User: The target is vertebrate Tribbles homolog 2: MNIQLSNPINISRYGRSRHKATDFEELGLSCLRTTESSQSFSPNLGSPSPPETPDSSHCISCIGNYLLLEPLEGDHVFRAAHLHTGEELVCKVFEIGIYQESLAAYFSLGRHEHINQVVEVLLGEKRAYVFFERSHGDMHSFVRTCKKLREDEAARLFRQIASAVAHCHDNGVVLRDLKLRKFVFRNEDRSLVKLESLEDTYILEGNDDSLSEKHGCPAYVSPEILNASGSYSGKAADVWSLGVMLYTILVGRYPFHDVEPSSLFSKIRRGHFSIPENLTPKAKCLIRSILRREPAERLTSREILEHPWFLSSGAAGGAMVQGRGEQEQTVPEVNMEEELDQFFS
The starting design is a 90-residue minibinder: MENLEKMSIEELIEKLKEVIESGDNGGKGYSSSLGIKDPEEDDIIAIIAELAKRNPKIKEVDLYSALDSYDPKKYLFEVVEEIEEIVKES

A model of the two together, with the target as the first chain:
Amino acid sequence: MNIQLSNPINISRYGRSRHKATDFEELGLSCLRTTESSQSFSPNLGSPSPPETPDSSHCISCIGNYLLLEPLEGDHVFRAAHLHTGEELVCKVFEIGIYQESLAAYFSLGRHEHINQVVEVLLGEKRAYVFFERSHGDMHSFVRTCKKLREDEAARLFRQIASAVAHCHDNGVVLRDLKLRKFVFRNEDRSLVKLESLEDTYILEGNDDSLSEKHGCPAYVSPEILNASGSYSGKAADVWSLGVMLYTILVGRYPFHDVEPSSLFSKIRRGHFSIPENLTPKAKCLIRSILRREPAERLTSREILEHPWFLSSGAAGGAMVQGRGEQEQTVPEVNMEEELDQFFS
Amino acid sequence: MENLEKMSIEELIEKLKEVIESGDNGGKGYSSSLGIKDPEEDDIIAIIAELAKRNPKIKEVDLYSALDSYDPKKYLFEVVEEIEEIVKES
Repeated sequence: MNIQLSNPINISRYGRSRHKATDFEELGLSCLRTTESSQSFSPNLGSPSPPETPDSSHCISCIGNYLLLEPLEGDHVFRAAHLHTGEELVCKVFEIGIYQESLAAYFSLGRHEHINQVVEVLLGEKRAYVFFERSHGDMHSFVRTCKKLREDEAARLFRQIASAVAHCHDNGVVLRDLKLRKFVFRNEDRSLVKLESLEDTYILEGNDDSLSEKHGCPAYVSPEILNASGSYSGKAADVWSLGVMLYTILVGRYPFHDVEPSSLFSKIRRGHFSIPENLTPKAKCLIRSILRREPAERLTSREILEHPWFLSSGAAGGAMVQGRGEQEQTVPEVNMEEELDQFFS
Repeated sequence: MENLEKMSIEELIEKLKEVIESGDNGGKGYSSSLGIKDPEEDDIIAIIAELAKRNPKIKEVDLYSALDSYDPKKYLFEVVEEIEEIVKES
């Protein structure tokens, strides 16, 4: 099986001064004591100990040009730092036998500014160490802290979310497990988001997006997945989850919610939800165009990006305030609304 | 889970904390799957469902995002805090 290493993802082994160019040595992963020199690196251990125990903050491992620091997620996701630049990163650790399958979508999609990118892959004997840019919190936590977002901020962030999903769909990748927690901020001021993970995705083998396996968080799952005696459209199910995300961002609660599973799934199957009256007509229109019980009636991910809501909300931010007062529109010169009517009528 | 309807709200919350602390509840069928195993036998869901019968606002807590996370214990304690805030405001 060939990995498409010609994509812009670097894959190498520890020890750039290796004895043979074709030999790859497995990188040892071991804890470094806090009393050891910061130049210390892991000896070559055939089976590295993960630094994942509850109080392993004193364990530091050196993998190639990176330090692995404290765990972020279980025993397989770590905070990391580049030795020479000090750049902070996230390292995900995979078994060597499955990393190619786990990363397949990253290799097939190419670069997208709103999808997490593999910075580098370092191969050890039993583990693959996959490095990503750091993140600055997730959308789920942010929306919960804010209670809900104003439409102009929501439009700026949701456009990025929809753009990432449309890119995946255009390239034959179904996400299956879309939820707000899958989107993380690229920067501290929370202006840029990215899809954090492609590891639970399904790569289509053609234009047929029929799936049969049930996946996803119960709050985001589409009604047809719950009704399944057969297959369903994977892209349309992803779009339903986008609708749940949009509603939650704007309203501050799920469109379908209950703590009892049978009650929650019953509400999803019925597909009835209320939209607060104070949302703009375009926002309500977009929500209703996505959260359709019938999958074929939903907008595609690409059509979502073209919805007028993004123009009226995203464009209305700071620019609208600036254009109103000091920048007279030179009303006598050209009525821009008449020119637009000419082209769109 | 037995006799939940006989417990006070405070007893239910303490039992909830105990169950969260003592187990690996996130692994019981709420990974990235839909949890189509037997979720109605999940002690955490049962306790929160009983609390929600007494205070319908509790139905709005973010339970399934916590259960379907990679670190359910952490996020389930955030759900407990949400429940405690709802109860305090009642």
Where do they meet?

Reply: The binder's Tyr64 lies against the target's Pro218, Val259, Pro261 and Leu264, while its Ile48 and Leu63 also cover Val259. Nearby, binder Ser65 hydrogen-bonds to target His140 and Arg181. Every structure and binding outcome here is computed, not measured.

User: What does mutating the binder's leucine 34 to lysine and serine 65 to isoleucine do to the interaction?

Reply: It is predicted to loosen it greatly. No reliable pose emerges. Loop residue Leu34 originally rests against target Lys214, His215 and Val221, where lysine could meet charge repulsion. Isoleucine cannot make Ser65's side-chain hydrogen bonds. Either could be responsible.

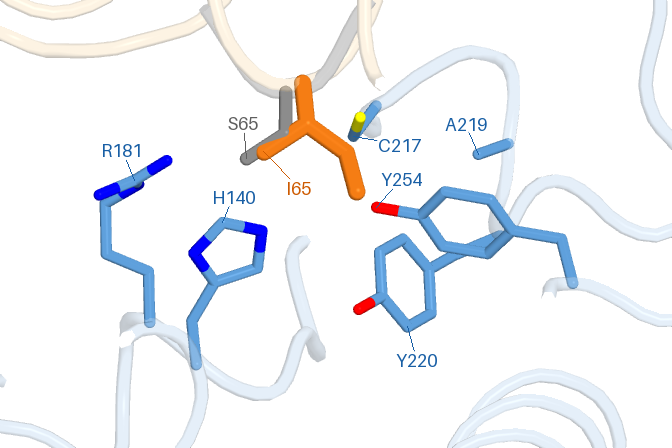
Serine 65 to isoleucine, overlaid on the earlier pose near target His140 and Arg181, with the old side chain gray, the new orange and the target blue. These views use one predicted model apiece and draw its polar contacts as dashes; a bond that most other predictions lack is treated as absent in the text.

User: Does alanine 49 to asparagine with tyrosine 64 to tryptophan enhance binding?

Reply: No, predicted binding falls sharply, leaving the binder's placement uncertain. Ala49, in helix 2, touches target Glu260. Tyr64, in helix 4, hydrogen-bonds to the target's Val259 backbone, and tryptophan, larger and lacking that hydroxyl, may not fit the same way.

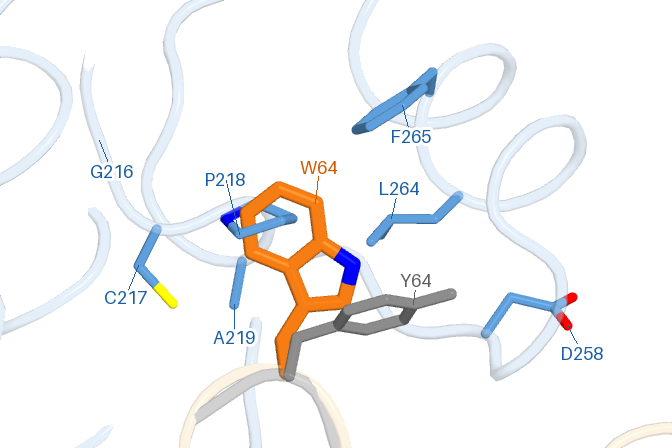
Tyrosine 64 to tryptophan, overlaid on the earlier pose beside target Pro218 and Leu264.

User: Is serine 32 to tyrosine with tyrosine 64 to histidine likely to strengthen binding?

Reply: No, it probably weakens it greatly. The model finds no convincing arrangement. Loop residue Ser32 only grazes target His215, so Tyr64 has more to lose, and histidine offers a shorter, more polar ring.

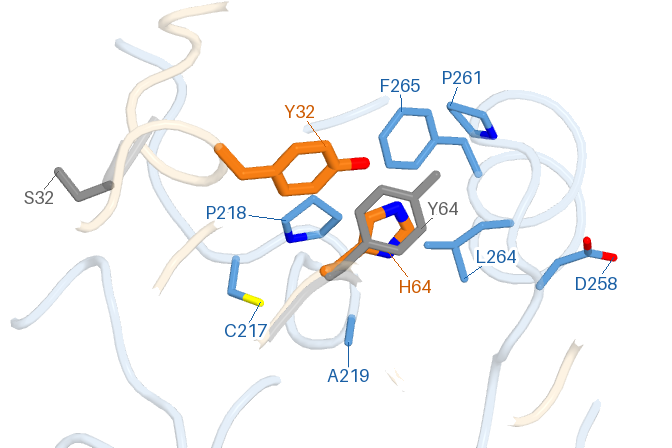
Tyrosine 64 to histidine and serine 32 to tyrosine, overlaid on the earlier pose with target Pro218, Pro261 and Leu264.

User: Is tyrosine 64 to valine with tyrosine 70 to aspartate deleterious?

Reply: Yes, severely so in the prediction, which yields no dependable pose. Valine is hydrophobic but lacks Tyr64's reach and hydroxyl. Aspartate could also put negative charge beside target Glu73, which the binder's Tyr70 contacts from a loop.

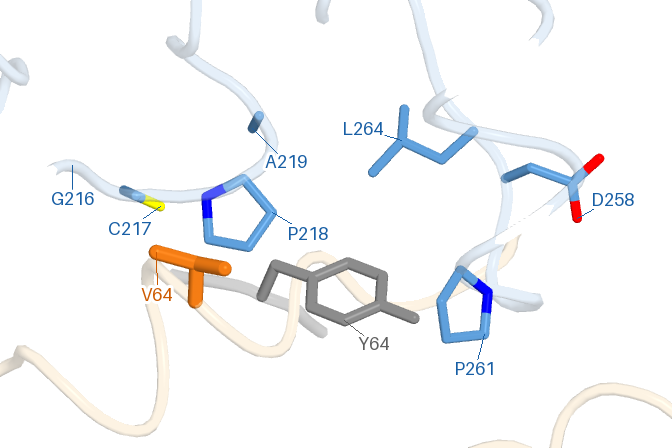
Tyrosine 64 to valine, overlaid on the earlier pose near target Pro218 and Leu264.

User: How do serine 33 to lysine and lysine 59 to arginine change affinity?

Reply: They probably raise it, and this variant becomes the current lead. Lys59, in helix 3, merely skims target His257, Asp258 and Val259, whereas Arg59 lies against Asp258 and forms a salt bridge with it. Binder position 33 only trades a faint touch on target Gly216 for one on Lys214. Arginine's broad, charged tip is the likelier contributor, though it is not tested alone.

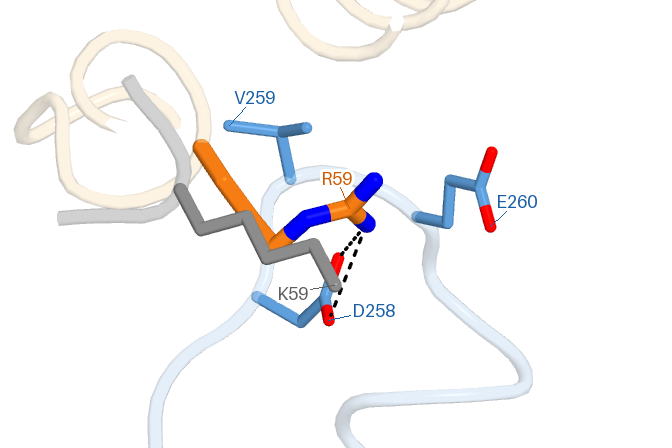
Lysine 59 to arginine beside target Asp258, Val259 and Glu260.

User: With aspartate 68 to histidine and tyrosine 70 to tryptophan, would the current lead lose grip?

Reply: Yes, its predicted grip would loosen drastically. The pose becomes unreliable. Histidine gives up the charge behind Asp68's salt bridge from helix 4 to target Lys179, and tryptophan may crowd target Glu73 and Arg181, which Tyr70 touches.

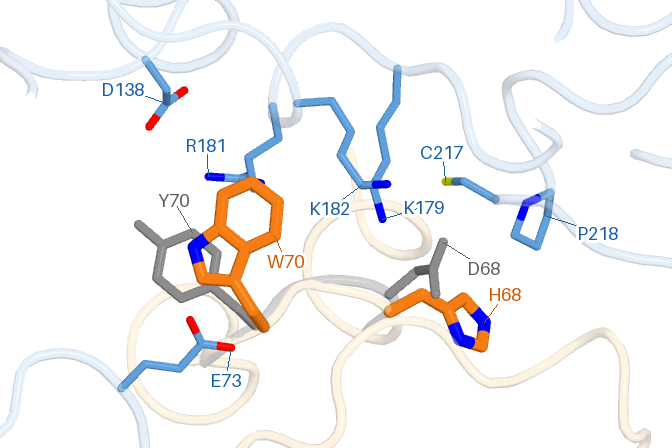
Aspartate 68 to histidine and tyrosine 70 to tryptophan, overlaid on the earlier pose near target Glu73, Lys179 and Arg181.

User: What do alanine 52 to leucine and glutamate 82 to aspartate do to the interaction?

Reply: They loosen it considerably in the model. Leu52, like alanine, hardly reaches target Val259, and Asp82 keeps the salt bridge to target Arg144. But the binder shifts, pulling its Ile45 and Ala49 off target Pro261 and Glu260. Added bulk in helix 2 or a shorter acid in helix 5 might cause that, but the contacts do not say which.

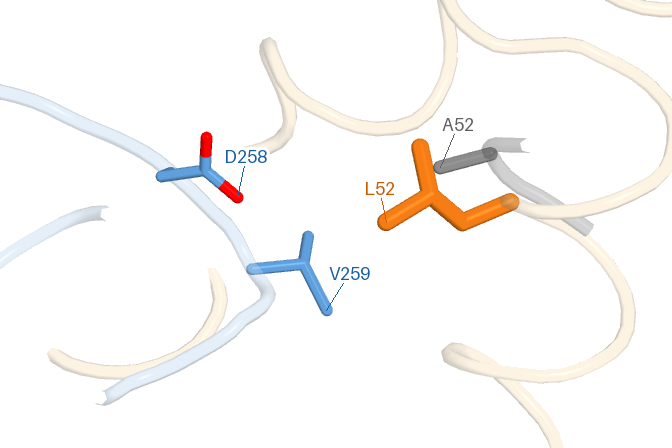
Alanine 52 to leucine near target Asp258 and Val259.

User: Does lysine 37 to serine with serine 65 to methionine enhance binding?

Reply: No, it greatly reduces predicted binding. The binder adopts a different pose, with Met65 against target Pro308 and Ser65's hydrogen bonds to His140 and Arg181 gone. Loop position 37 loses its light touch on target Pro261. A large nonpolar side chain may suit Ser65's polar surroundings poorly.

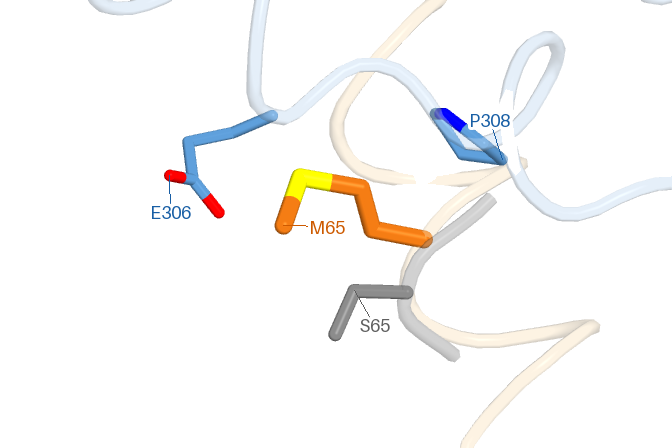
Serine 65 to methionine near target Glu306 and Pro308, with the old binder overlaid on the new pose.

User: Is isoleucine 48 to methionine with arginine 59 to tyrosine likely to strengthen binding?

Reply: No, it probably weakens it substantially. Tyr59 hydrogen-bonds to target His257, Asp258 and Lys267, but the salt bridge disappears. Met48 scarcely meets target Val259, and binder Leu63 leaves it as the pose shifts. The new hydrogen bonds apparently cannot repay those losses.

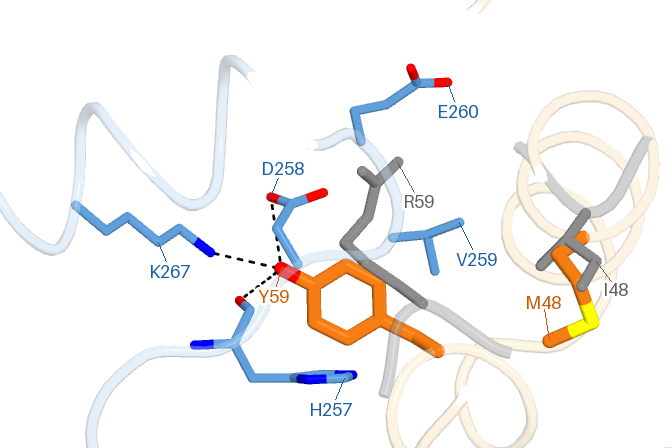
Arginine 59 to tyrosine and isoleucine 48 to methionine around target His257, Asp258, Val259 and Lys267.

User: Is alanine 49 to leucine with tyrosine 64 to aspartate deleterious?

Reply: Yes, it is predicted to be very damaging. Leu49 reaches target Val259 as well as Glu260, but Asp64 keeps only Pro218, losing Val259, Leu264 and the hydrogen bond. Binder Leu63 also slips off Val259. A short acid seems a poor cover for this hydrophobic patch.

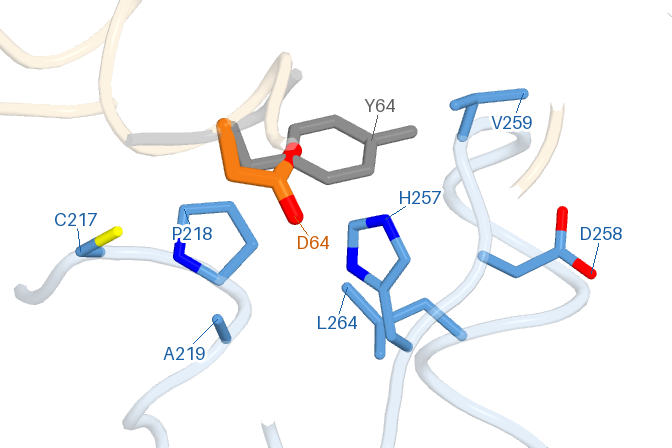
Tyrosine 64 to aspartate among target Pro218, Val259 and Leu264.

User: How do arginine 59 to lysine and tyrosine 64 to leucine change affinity?

Reply: They probably lower it steeply. No trustworthy pose remains. The starting design docks with Lys59, so suspicion falls mainly on Leu64, which is hydrophobic but cannot hydrogen-bond to the target's Val259 backbone as tyrosine does.

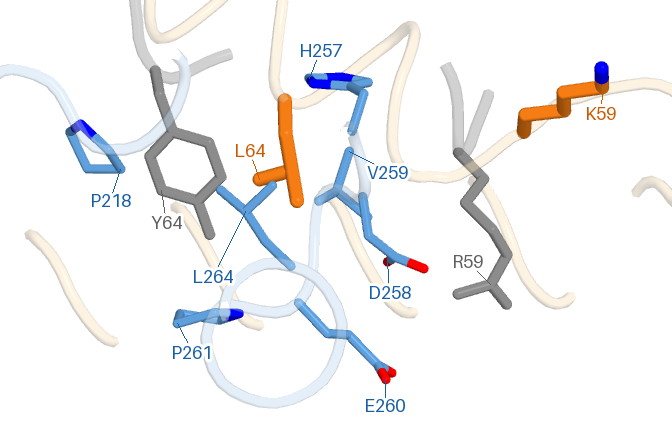
Tyrosine 64 to leucine and arginine 59 to lysine, overlaid on the earlier pose near target Pro218, Asp258 and Val259.

User: With glycine 26 to asparagine and alanine 49 to valine, would the binder lose grip?

Reply: No, its grip is expected to tighten, making this the current lead. Loop position 26 has no stable target contact either way, and Val49 touches target Glu260 as alanine does. The pose shifts, adding backbone hydrogen bonds from binder Arg59 to target Val259 and binder Ser69 to target Arg181, while contacts with target Lys214 and Cys217 are shed by Leu34 and Asp68. Valine's modest bulk may reseat the binder, though Asn26 could contribute indirectly.

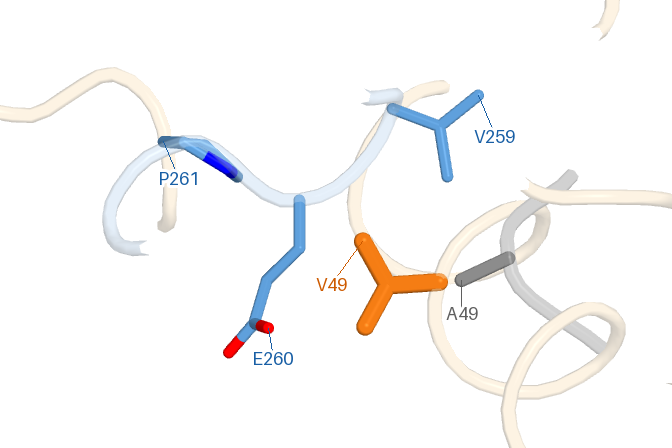
Alanine 49 to valine beside target Val259, Glu260 and Pro261.

User: What do glutamate 40 to glutamine and serine 65 to threonine do to the interaction?

Reply: They loosen it, according to the prediction. In the current lead, Ser65 hydrogen-bonds to target His140 and Arg144. Thr65 touches His140 and Tyr254 without those bonds, perhaps hindered by its extra methyl. Gln40 loses Glu40's contact with target Pro261, and its loop neighbors Ile36 and Pro39 also lose hydrophobic contacts.

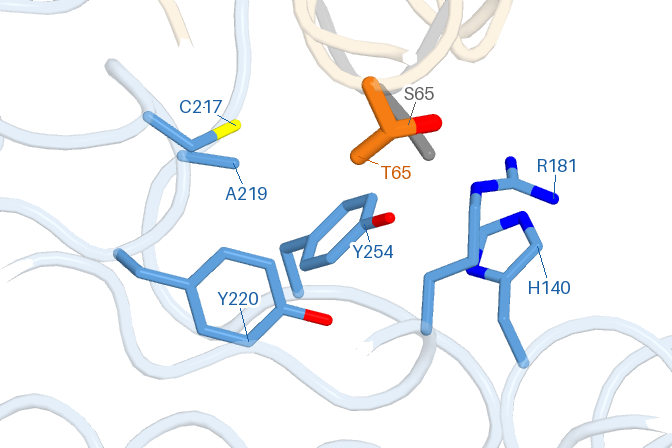
Serine 65 to threonine near target His140 and Tyr254, with the old binder overlaid on the new pose.

User: Does alanine 66 to valine with serine 69 to aspartate enhance binding?

Reply: No, computed binding drops sharply. Val66, in helix 4, only brushes target Arg181, much as alanine brushes Arg144. Asp69 loses Ser69's backbone hydrogen bond to Arg181 and lies near target Glu73, possibly an unfavorable pairing of acids. As the pose shifts, binder Asp62 gains hydrogen bonds but loses its salt bridge to target Arg144.

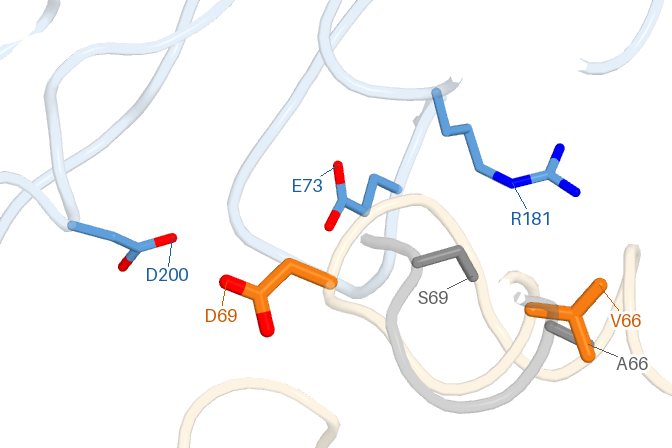
Serine 69 to aspartate and alanine 66 to valine near target Glu73 and Arg181, with the old binder overlaid on the new pose.

User: Which design is best overall?

Reply: The one carrying Asn26, Lys33, Val49 and Arg59, predicted to bind far better than the start: MENLEKMSIEELIEKLKEVIESGDNNGKGYSSKLGIKDPEEDDIIAIIVELAKRNPKIREVDLYSALDSYDPKKYLFEVVEEIEEIVKES

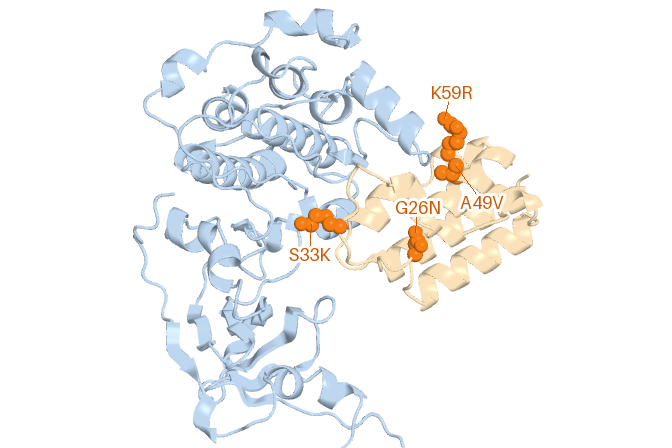
The final complex, with the target pale blue, the binder pale orange and the mutated side chains as orange spheres.

User: What does this target want from a binder?

Reply: The predictions favor hydrophobic cover for the target's Pro218, Val259, Pro261, Leu264 and Phe265, supplied by binder Ile36, Pro39, Ile45, Ile48, Leu63 and Tyr64. Position 64 appears to need both ring and hydroxyl. On the binder's polar side, they favor arginine at 59 for target Asp258, a small serine at 65 for target His140, and acids at 62 and 78 for target Arg144. Valine suits position 49.

They disfavor replacing Tyr64, enlarging Ser65, stripping cover from target Val259, and placing acids near target Glu73. Because the mutations come in pairs, each of these preferences remains an inference.